The target is a bacterial DapH/DapD/GlmU-related protein.

Target sequence: MWITKPQNSEQRKKLDENQHLIYQLNNGDFGPDEVRQKIAKITGRKIPESTIIRLPWYCDSGINIQIGENVLINIACIFNDLGGIRIEDNVLIGPGARLLTVNHPLDAKARRENTWNLELKPIHIKENAWIGSGATILPGVTVGKNAVVAAGAVVSKDVPDNTVVAGVPATIIKKGD

Starting binder: SSDAEYLALLKRMMERFARKALKQGQTEDAIKLLLAQFANMIESNGITDPKKMVEAMAKYEEWFVPD

In silico complex, binder last:
């Protein structure tokens, strides 16, 4: 249901400002509290003191990101967040993980015609999930509570609670209770 | 329920969205942009029925301003 047209000029201005802030964030020398404050300015939401986001960190708009308590986001993660990203408490996200919420039309002509419509599908990472290093979470995926996404996996389908998935495309390799 | 009743409800839901988001510490600029994004989503999906707009707003609030 998340289909949208290109944002108006006011929305684009905020997104351009956020890209500037992301550049400054990743090229400065900041302590942990400063990092949280700068990310809060990008997202428009307070970042909990218990949550650690290591740099470099990248996002698309930033305003569609919600991050819970006691989360670790390791270095070089990419949050392509236009479609919405929610990360619940106690989640671990390994280095180089990519959370992607945007698709372009499969129809080659439609991708570049005068109208630019994006297909946006949210990503939800539930409590205590672990996203392995270099994993890719595709648009619309929910990763269940306590689930594990193995390093390098490409996840195209929801991951049930207490389940381990691996591979490209990711499949269940260990079921939970 | 008439279209007018659903449109009045939608207005109250958007006001509640904003108040709840402020109480949770979201910035006024981010809230304004989230509400503009909702409006863009409604238009882009061709939603003209006020009852469907209310249903969409409920899901949007649950996602972007959860309890």
């Amino acid at each position: 249901m998340w289909i949208t047209k290109p944002q108006n000029s006011e929305q684009r201005k905020k997104l351009d400002e956020n890209q500037h802030l992301i550049y400054q964030l990743n090229n400065g020398d900041f302590g942990p509290d400063e990092v949280r404050q700068k990310i809060a300015k990008i997202t428009g939401r307070k970042i909990p003191e218990s949550t650690i986001i290591r740099l470099p960190w990248y996002c698309d708009s930033g305003i569609n990101i919600q991050i819970g308590e006691n989360v670790l986001i390791n270095i070089a993660c990419i949050f392509n967040d236009l479609g919405g990203i929610r990360i619940e408490d106690n989640v671990l996200i390994g280095p180089g993980a990519r959370l992607l919420t945007v698709n372009h039309p499969l129809d080659a002509k439609a991708r570049r015609e005068n109208t630019w419509n994006l297909e946006l599908k949210p990503i939800h990472i539930k409590e205590n999930a672990w996203i392995g290093s270099g994993a890719t979470i595709l648009p619309g995926v929910t990763v269940g509570k306590n689930a594990v996404v193995a390093a390098g996996a490409v996840v195209s389908k929801d991951v049930p609670d207490n389940t381990v998935v691996a591979g490209v495309p990711a499949t269940i390799i260990k079921k939970g209770d | 329920s008439s279209d007018a009743e659903y449109l009045a409800l939608l207005k109250r839901m958007m006001e509640r969205f904003a108040r709840k988001a402020l109480k949770q510490g979201q910035t006024e600029d981010a809230i304004k942009l989230l509400l503009a994004q909702f409006a863009n989503m409604i238009e882009s999906n061709g939603i003209t029925d006020p009852k469907k707009m209310v249903e969409a707003m409920a899901k949007y609030e649950e996602w972007f301003v959860p309890d």

Every structure and effect described here is a computational prediction, assessed where the two proteins meet, rather than a measurement.

Q: Leu33, in the binder's second helix, rests against the target's Gln11, Lys14 and Ile63. What does L33A do?

A: Computed binding goes up, and this variant becomes the incumbent. Ala33 retains only the Lys14 contact, but binder Asp29 gains a salt bridge to that lysine, while also nearing the like-charged target Glu17. A smaller side chain may let the helix settle more comfortably.

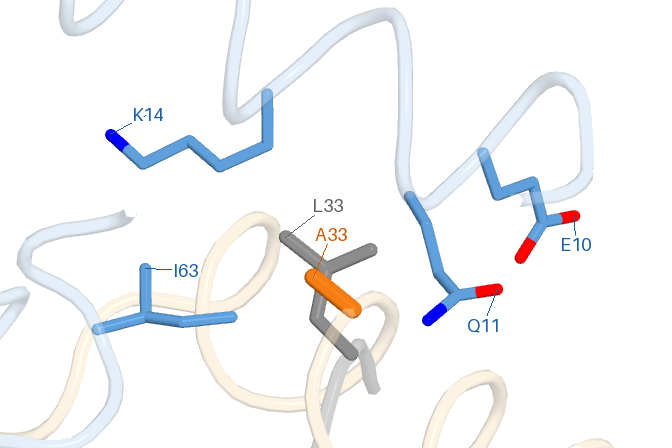
L33A beside target Gln11, Lys14 and Ile63, with the old side chain gray, the new one orange and target residues blue. Throughout, dashed lines are the polar contacts of just the one model drawn; the text follows the consensus of the predictions, so the two can differ.

Q: On the same helix, Ala36 only grazes the target's Asn8 and Gln11. How does A36D fare?

A: The calculation favors it, so Asp36 joins Ala33 in the incumbent. The aspartate just brushes target Gln11, and binder Asn40 loses its hydrogen bond to that residue. These contacts do not explain the gain.

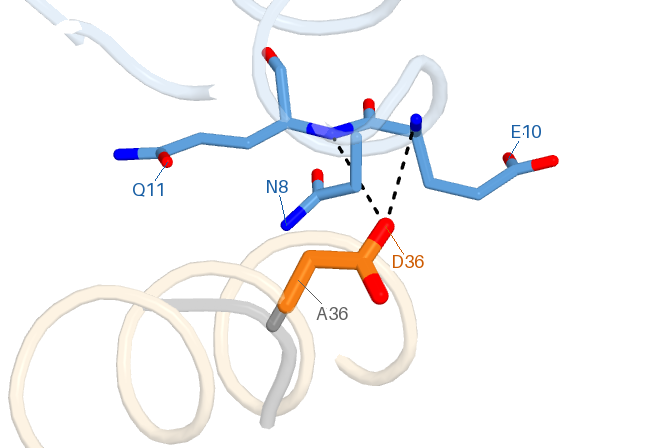
A36D with target Asn8, Glu10 and Gln11.

Q: Binder Ala33 now touches target Lys14 and Ile63. Phe64, in the binder's third helix, lies against target Asn64 and makes a backbone hydrogen bond with target Arg45. What about A33M+F64D?

A: Computed binding falls sharply, and the incumbent stays. The variant cannot be placed reliably on the target. Methionine may crowd its site, or aspartate may be a poor replacement for a ring, but the pair does not separate these effects.

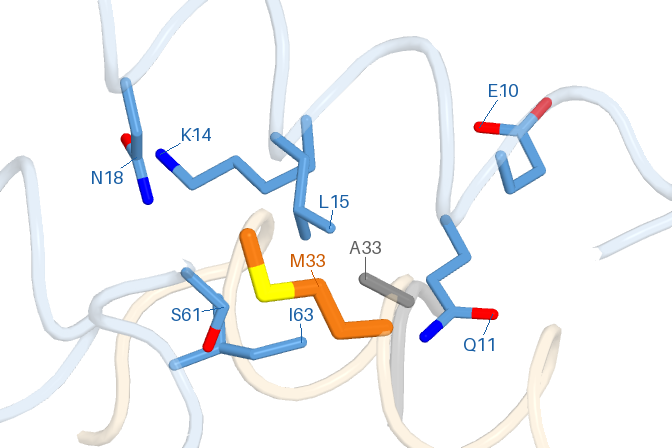
A33M, laid onto the earlier design's pose, with target Gln11, Lys14 and Ile63.

Q: Gln26, in a binder loop, leans on the target's Arg45. What happens with Q26W?

A: Computed binding is essentially unchanged, and Gln26 is kept. Tryptophan covers target Gly44 as well as Arg45, but binder Phe64 loses its backbone bond to Arg45. With other contacts also shifting, gains and losses may cancel.

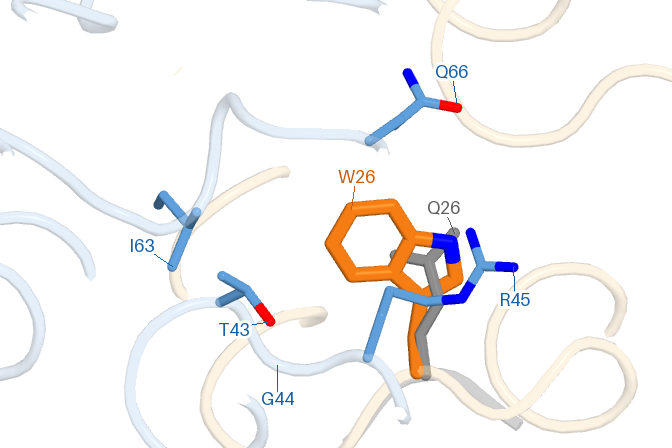
Q26W with target Gly44 and Arg45.

Q: What does A33G do to the binder's contact with target Lys14 and Ile63?

A: The calculation disfavors it, so alanine remains. Gly33 loses Lys14 and hardly reaches Ile63. The methyl group probably fills useful space, and glycine also tends to destabilize helices.

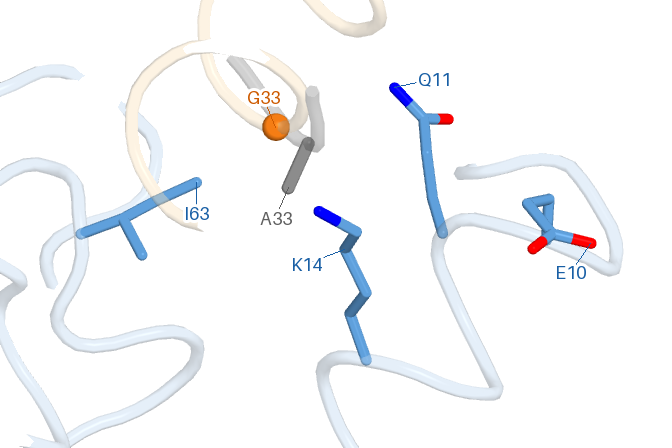
A33G with target Lys14 and Ile63.

Q: And A33N, at that same binder alanine against target Lys14 and Ile63?

A: Computed binding drops a long way, and Ala33 stays. Asparagine touches Lys14 but not Ile63, and binder Asp29 no longer nestles against the lysine. Taken with leucine and glycine, this suggests a site suited to a small, nonpolar, helix-friendly residue.

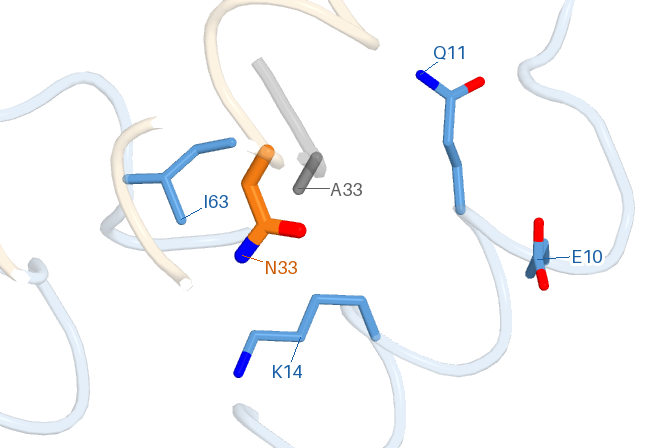
A33N with target Gln11, Lys14 and Ile63.

Q: Binder Gln26 still lies against target Arg45. How does Q26E compare?

A: It is strongly disfavored by the calculation and is dropped. No dependable bound arrangement emerges, so there are no contacts to explain why. Glutamate beside arginine might suggest a salt bridge, but a nearby opposite charge does not guarantee one.

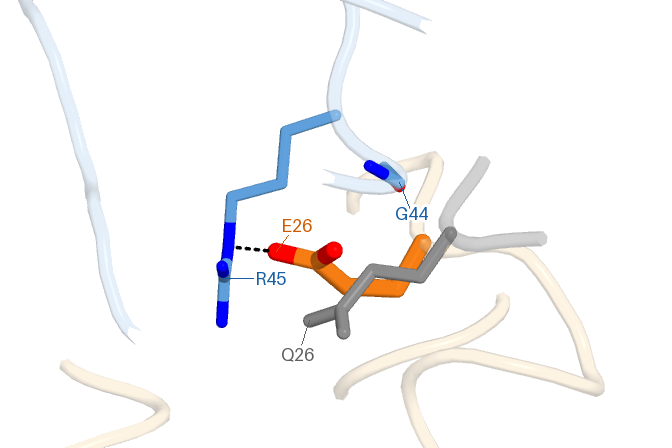
Q26E with target Gly44 and Arg45.

Q: Lys32, on the binder's second helix, makes glancing contact with target Glu10. What follows from K32E?

A: Computed binding hardly moves, and the incumbent keeps lysine. Glu32 lies against Glu10, bringing like charges together. Perhaps the extra contact offsets the repulsion, or water screens the charges.

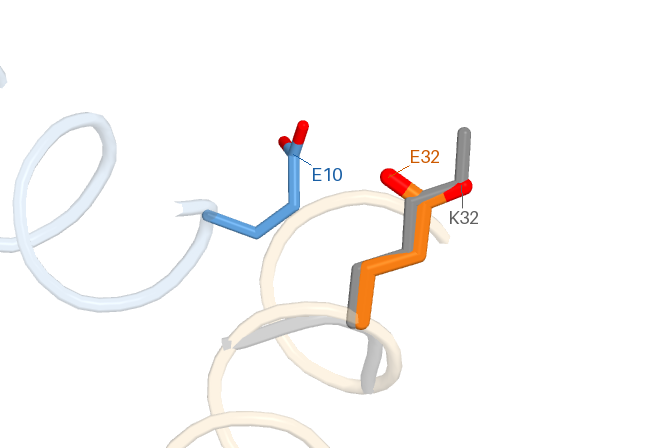
K32E with target Glu10.

Q: Trp63, in the binder's third helix, sits against target Gly84, Ile85, Arg86, Pro122 and His124, with backbone hydrogen bonds to target Gln66 and Arg86. What does W63F do?

A: The calculation has no clear preference, so tryptophan stays. Phenylalanine preserves all of these contacts except His124. A smaller aromatic ring appears sufficient for this patch.

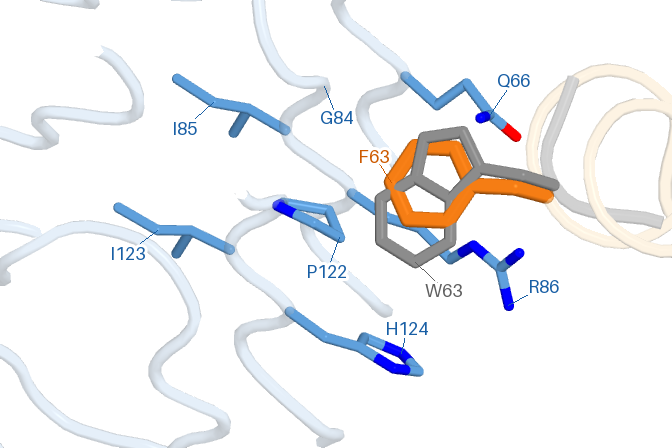
W63F with target Gln66, Gly84, Ile85, Arg86, Pro122 and His124.

Q: Binder Phe64 touches target Asn64 and bonds through the backbone with target Arg45. How does F64N fare?

A: Computed binding goes down steeply, leaving the incumbent in place. The prediction finds no trustworthy position for the binder. Although the hydrogen bond involves the backbone, the ring may supply the surface that holds this end in position.

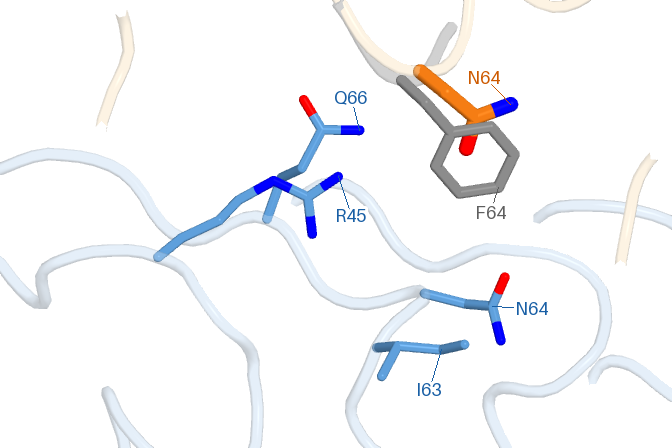
F64N, laid onto the earlier design's pose, with target Arg45 and Asn64.

Q: Ser44, on the binder's second helix, meets the target's Thr4. What comes of S44F?

A: The calculation heavily disfavors it, and serine is retained. Phe44 still touches Thr4 and the binder gains contacts elsewhere, so the contacts do not account for the loss. A bulky ring may fit poorly against the target's N-terminal segment.

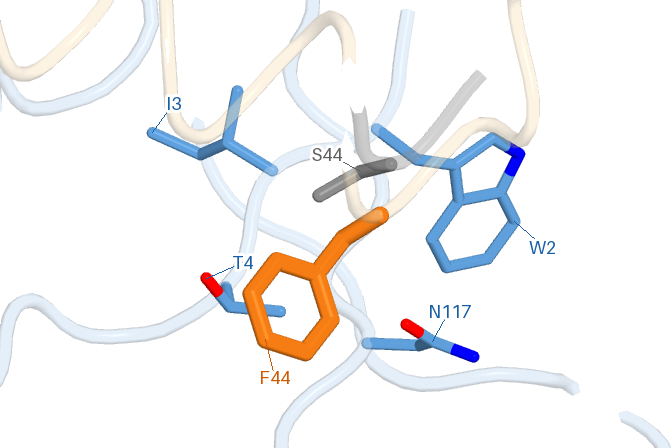
S44F with target Trp2, Ile3 and Thr4.

Q: Binder Asn40, in the second helix, skims target Thr4, Lys5 and Pro6. Binder Trp63 covers the patch around target Gly84, Arg86 and Pro122. What about N40D+W63V?

A: Computed binding declines greatly, and neither substitution is kept. Asp40 touches target Ile3 and Lys5 and hydrogen-bonds to the backbone of Thr4 and Lys5. Val63, however, retains only Pro122 and loses the backbone bonds to target Gln66 and Arg86. Binder Glu62 loses its bond to Arg86, and binder Asp29 its salt bridge. Removing the ring is a plausible cause, though Asp40 may share responsibility.

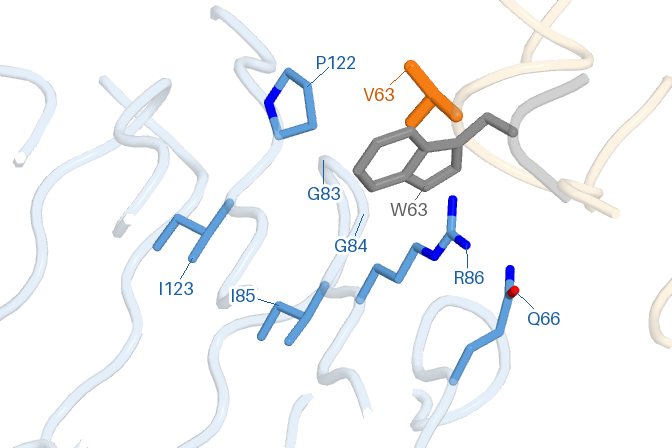
W63V with target Gln66, Gly84, Arg86 and Pro122.

Q: Leu34, on the binder's second helix, rests on target Ile63. What does L34F do?

A: Computed binding goes down, so leucine stays. Phe34 keeps Ile63 and also reaches target Arg45. The added contact does not explain a loss, but a rigid ring may fit this space less well than leucine.

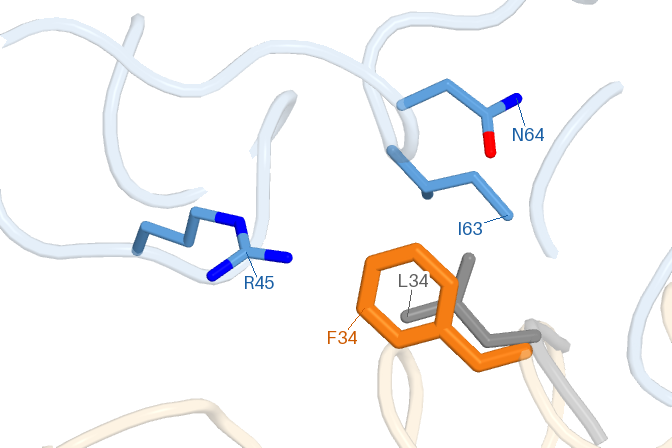
L34F with target Arg45 and Ile63.

Q: Gln37, a turn further along the binder helix, hydrogen-bonds to target Asn64. What happens with Q37Y?

A: This variant is strongly disfavored by the calculation and set aside. Tyrosine gives up Asn64 to contact target Leu82 and Leu120, bonding to the backbone of Leu82, while binder Thr27 loses its snug fit with target Gly44. The larger residue may disturb the binder's seating.

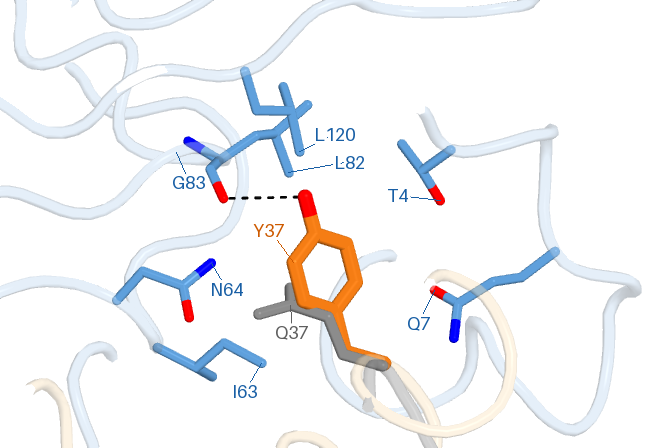
Q37Y with target Asn64, Leu82 and Leu120.

Q: Binder Gln26 leans on target Arg45, while binder Phe64 touches target Asn64 and has a backbone bond with Arg45. How does Q26M+F64H fare?

A: Computed binding rises, and both substitutions enter the incumbent. Met26 and His64 keep their predecessors' contacts. Elsewhere, binder Lys32 meets target Glu10 and binder Asn40 regains its bond to target Gln11. Methionine may suit the arginine's hydrocarbon stem, and histidine keeps a flat ring while adding polarity, but neither can be credited alone.

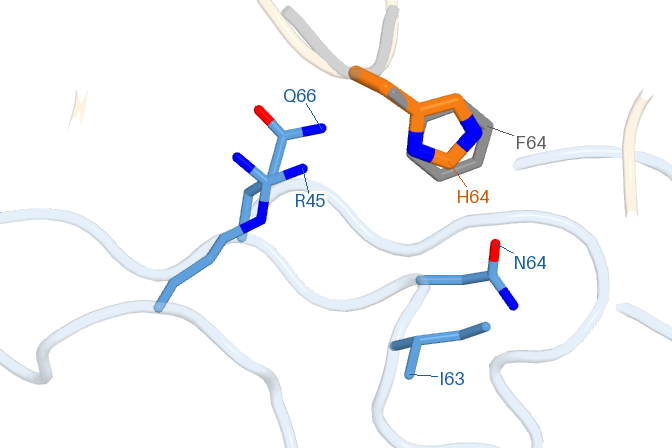
F64H with target Arg45 and Asn64.

Q: In this incumbent, binder Leu34 touches target Ile63. Binder Asp36 lies against target Ser9, Glu10 and Gln11, hydrogen-bonding to the backbone of Glu10. What does L34F+D36E do?

A: Computed binding falls substantially, and the incumbent stands. Phe34 still touches Ile63. Glu36 bonds to the backbone of both Glu10 and Gln11, but no longer lies snugly against Gln11, and binder Asn40 loses its bond there. Aspartate's shorter reach may better suit the start of this target helix. However, L34F was already disfavored in an earlier background, so the cost of D36E itself is uncertain.

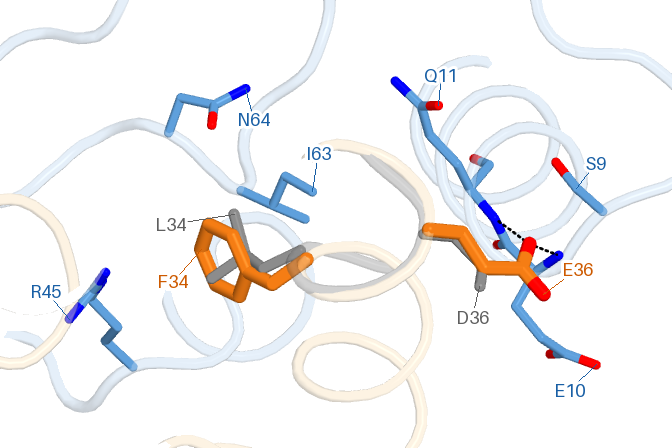
L34F+D36E with target Ser9, Glu10, Gln11 and Ile63.

Q: Binder Gln37 now rests against target Gln11 and hydrogen-bonds to both it and target Asn64. What about Q37E?

A: The calculation disfavors it by a wide margin, so glutamine stays. Glu37 keeps Asn64 but loses Gln11, and binder Asp29 loses its salt bridge to target Lys14. Glutamine can both donate and accept hydrogen bonds, whereas charged glutamate only accepts and is costly to bury. Together with tyrosine, this suggests that both size and neutral amide chemistry matter here.

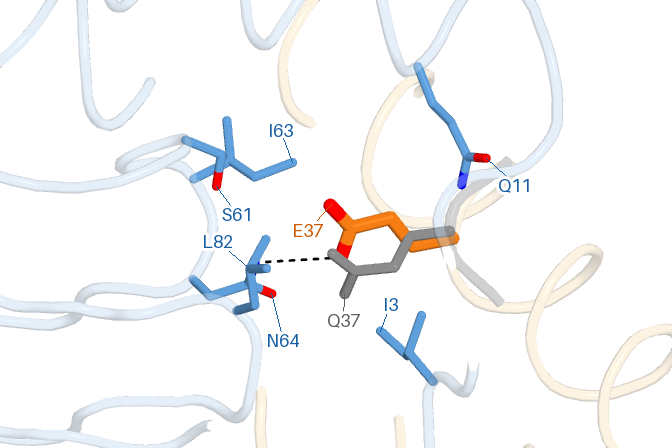
Q37E with target Gln11 and Asn64.

The best design overall carries Q26M+L33A+A36D+F64H. Its computed binding is far above that of the starting binder, and its interface is predicted with confidence.

Final binder: SSDAEYLALLKRMMERFARKALKQGMTEDAIKALLDQFANMIESNGITDPKKMVEAMAKYEEWHVPD

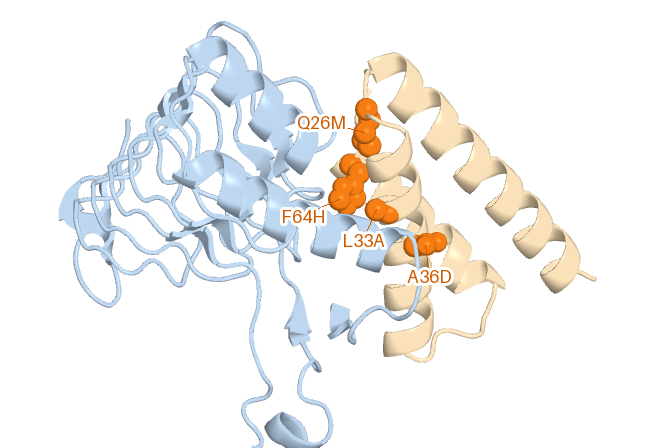
The whole final complex, with the target pale blue, the binder pale orange and side chains that differ from the start shown as orange spheres.

What this target wants, according to the predictions, begins with a close fit to the binder's second helix. They favor alanine at 33 against target Lys14, with binder Asp29 supplying a salt bridge, and leucine at 34 against target Ile63. They also favor aspartate at 36 beside target Ser9 to Gln11, and glutamine at 37 linking target Gln11 and Asn64. Binder Asn40, Met41, Ser44 and Asn45 line the target's N-terminal segment, where serine is preferred to phenylalanine at 44.

At the binder's far end, the predictions favor rings: tryptophan or phenylalanine at 63 over the patch around target Gly84 and Pro122, and histidine or phenylalanine at 64 against target Asn64. Backbone hydrogen bonds to target Arg45, Gln66 and Arg86 accompany them. Binder position 26, beside target Arg45, accepts neutral side chains, with methionine favored in combination with His64, while position 32 tolerates either charge.

The calculations advise against glutamate at binder positions 26 and 37, glycine, asparagine or leucine at 33, aromatic bulk at 34, 37 or 44, and asparagine in place of the ring at 64. Throughout, additional contacts alone are a poor guide to computed binding.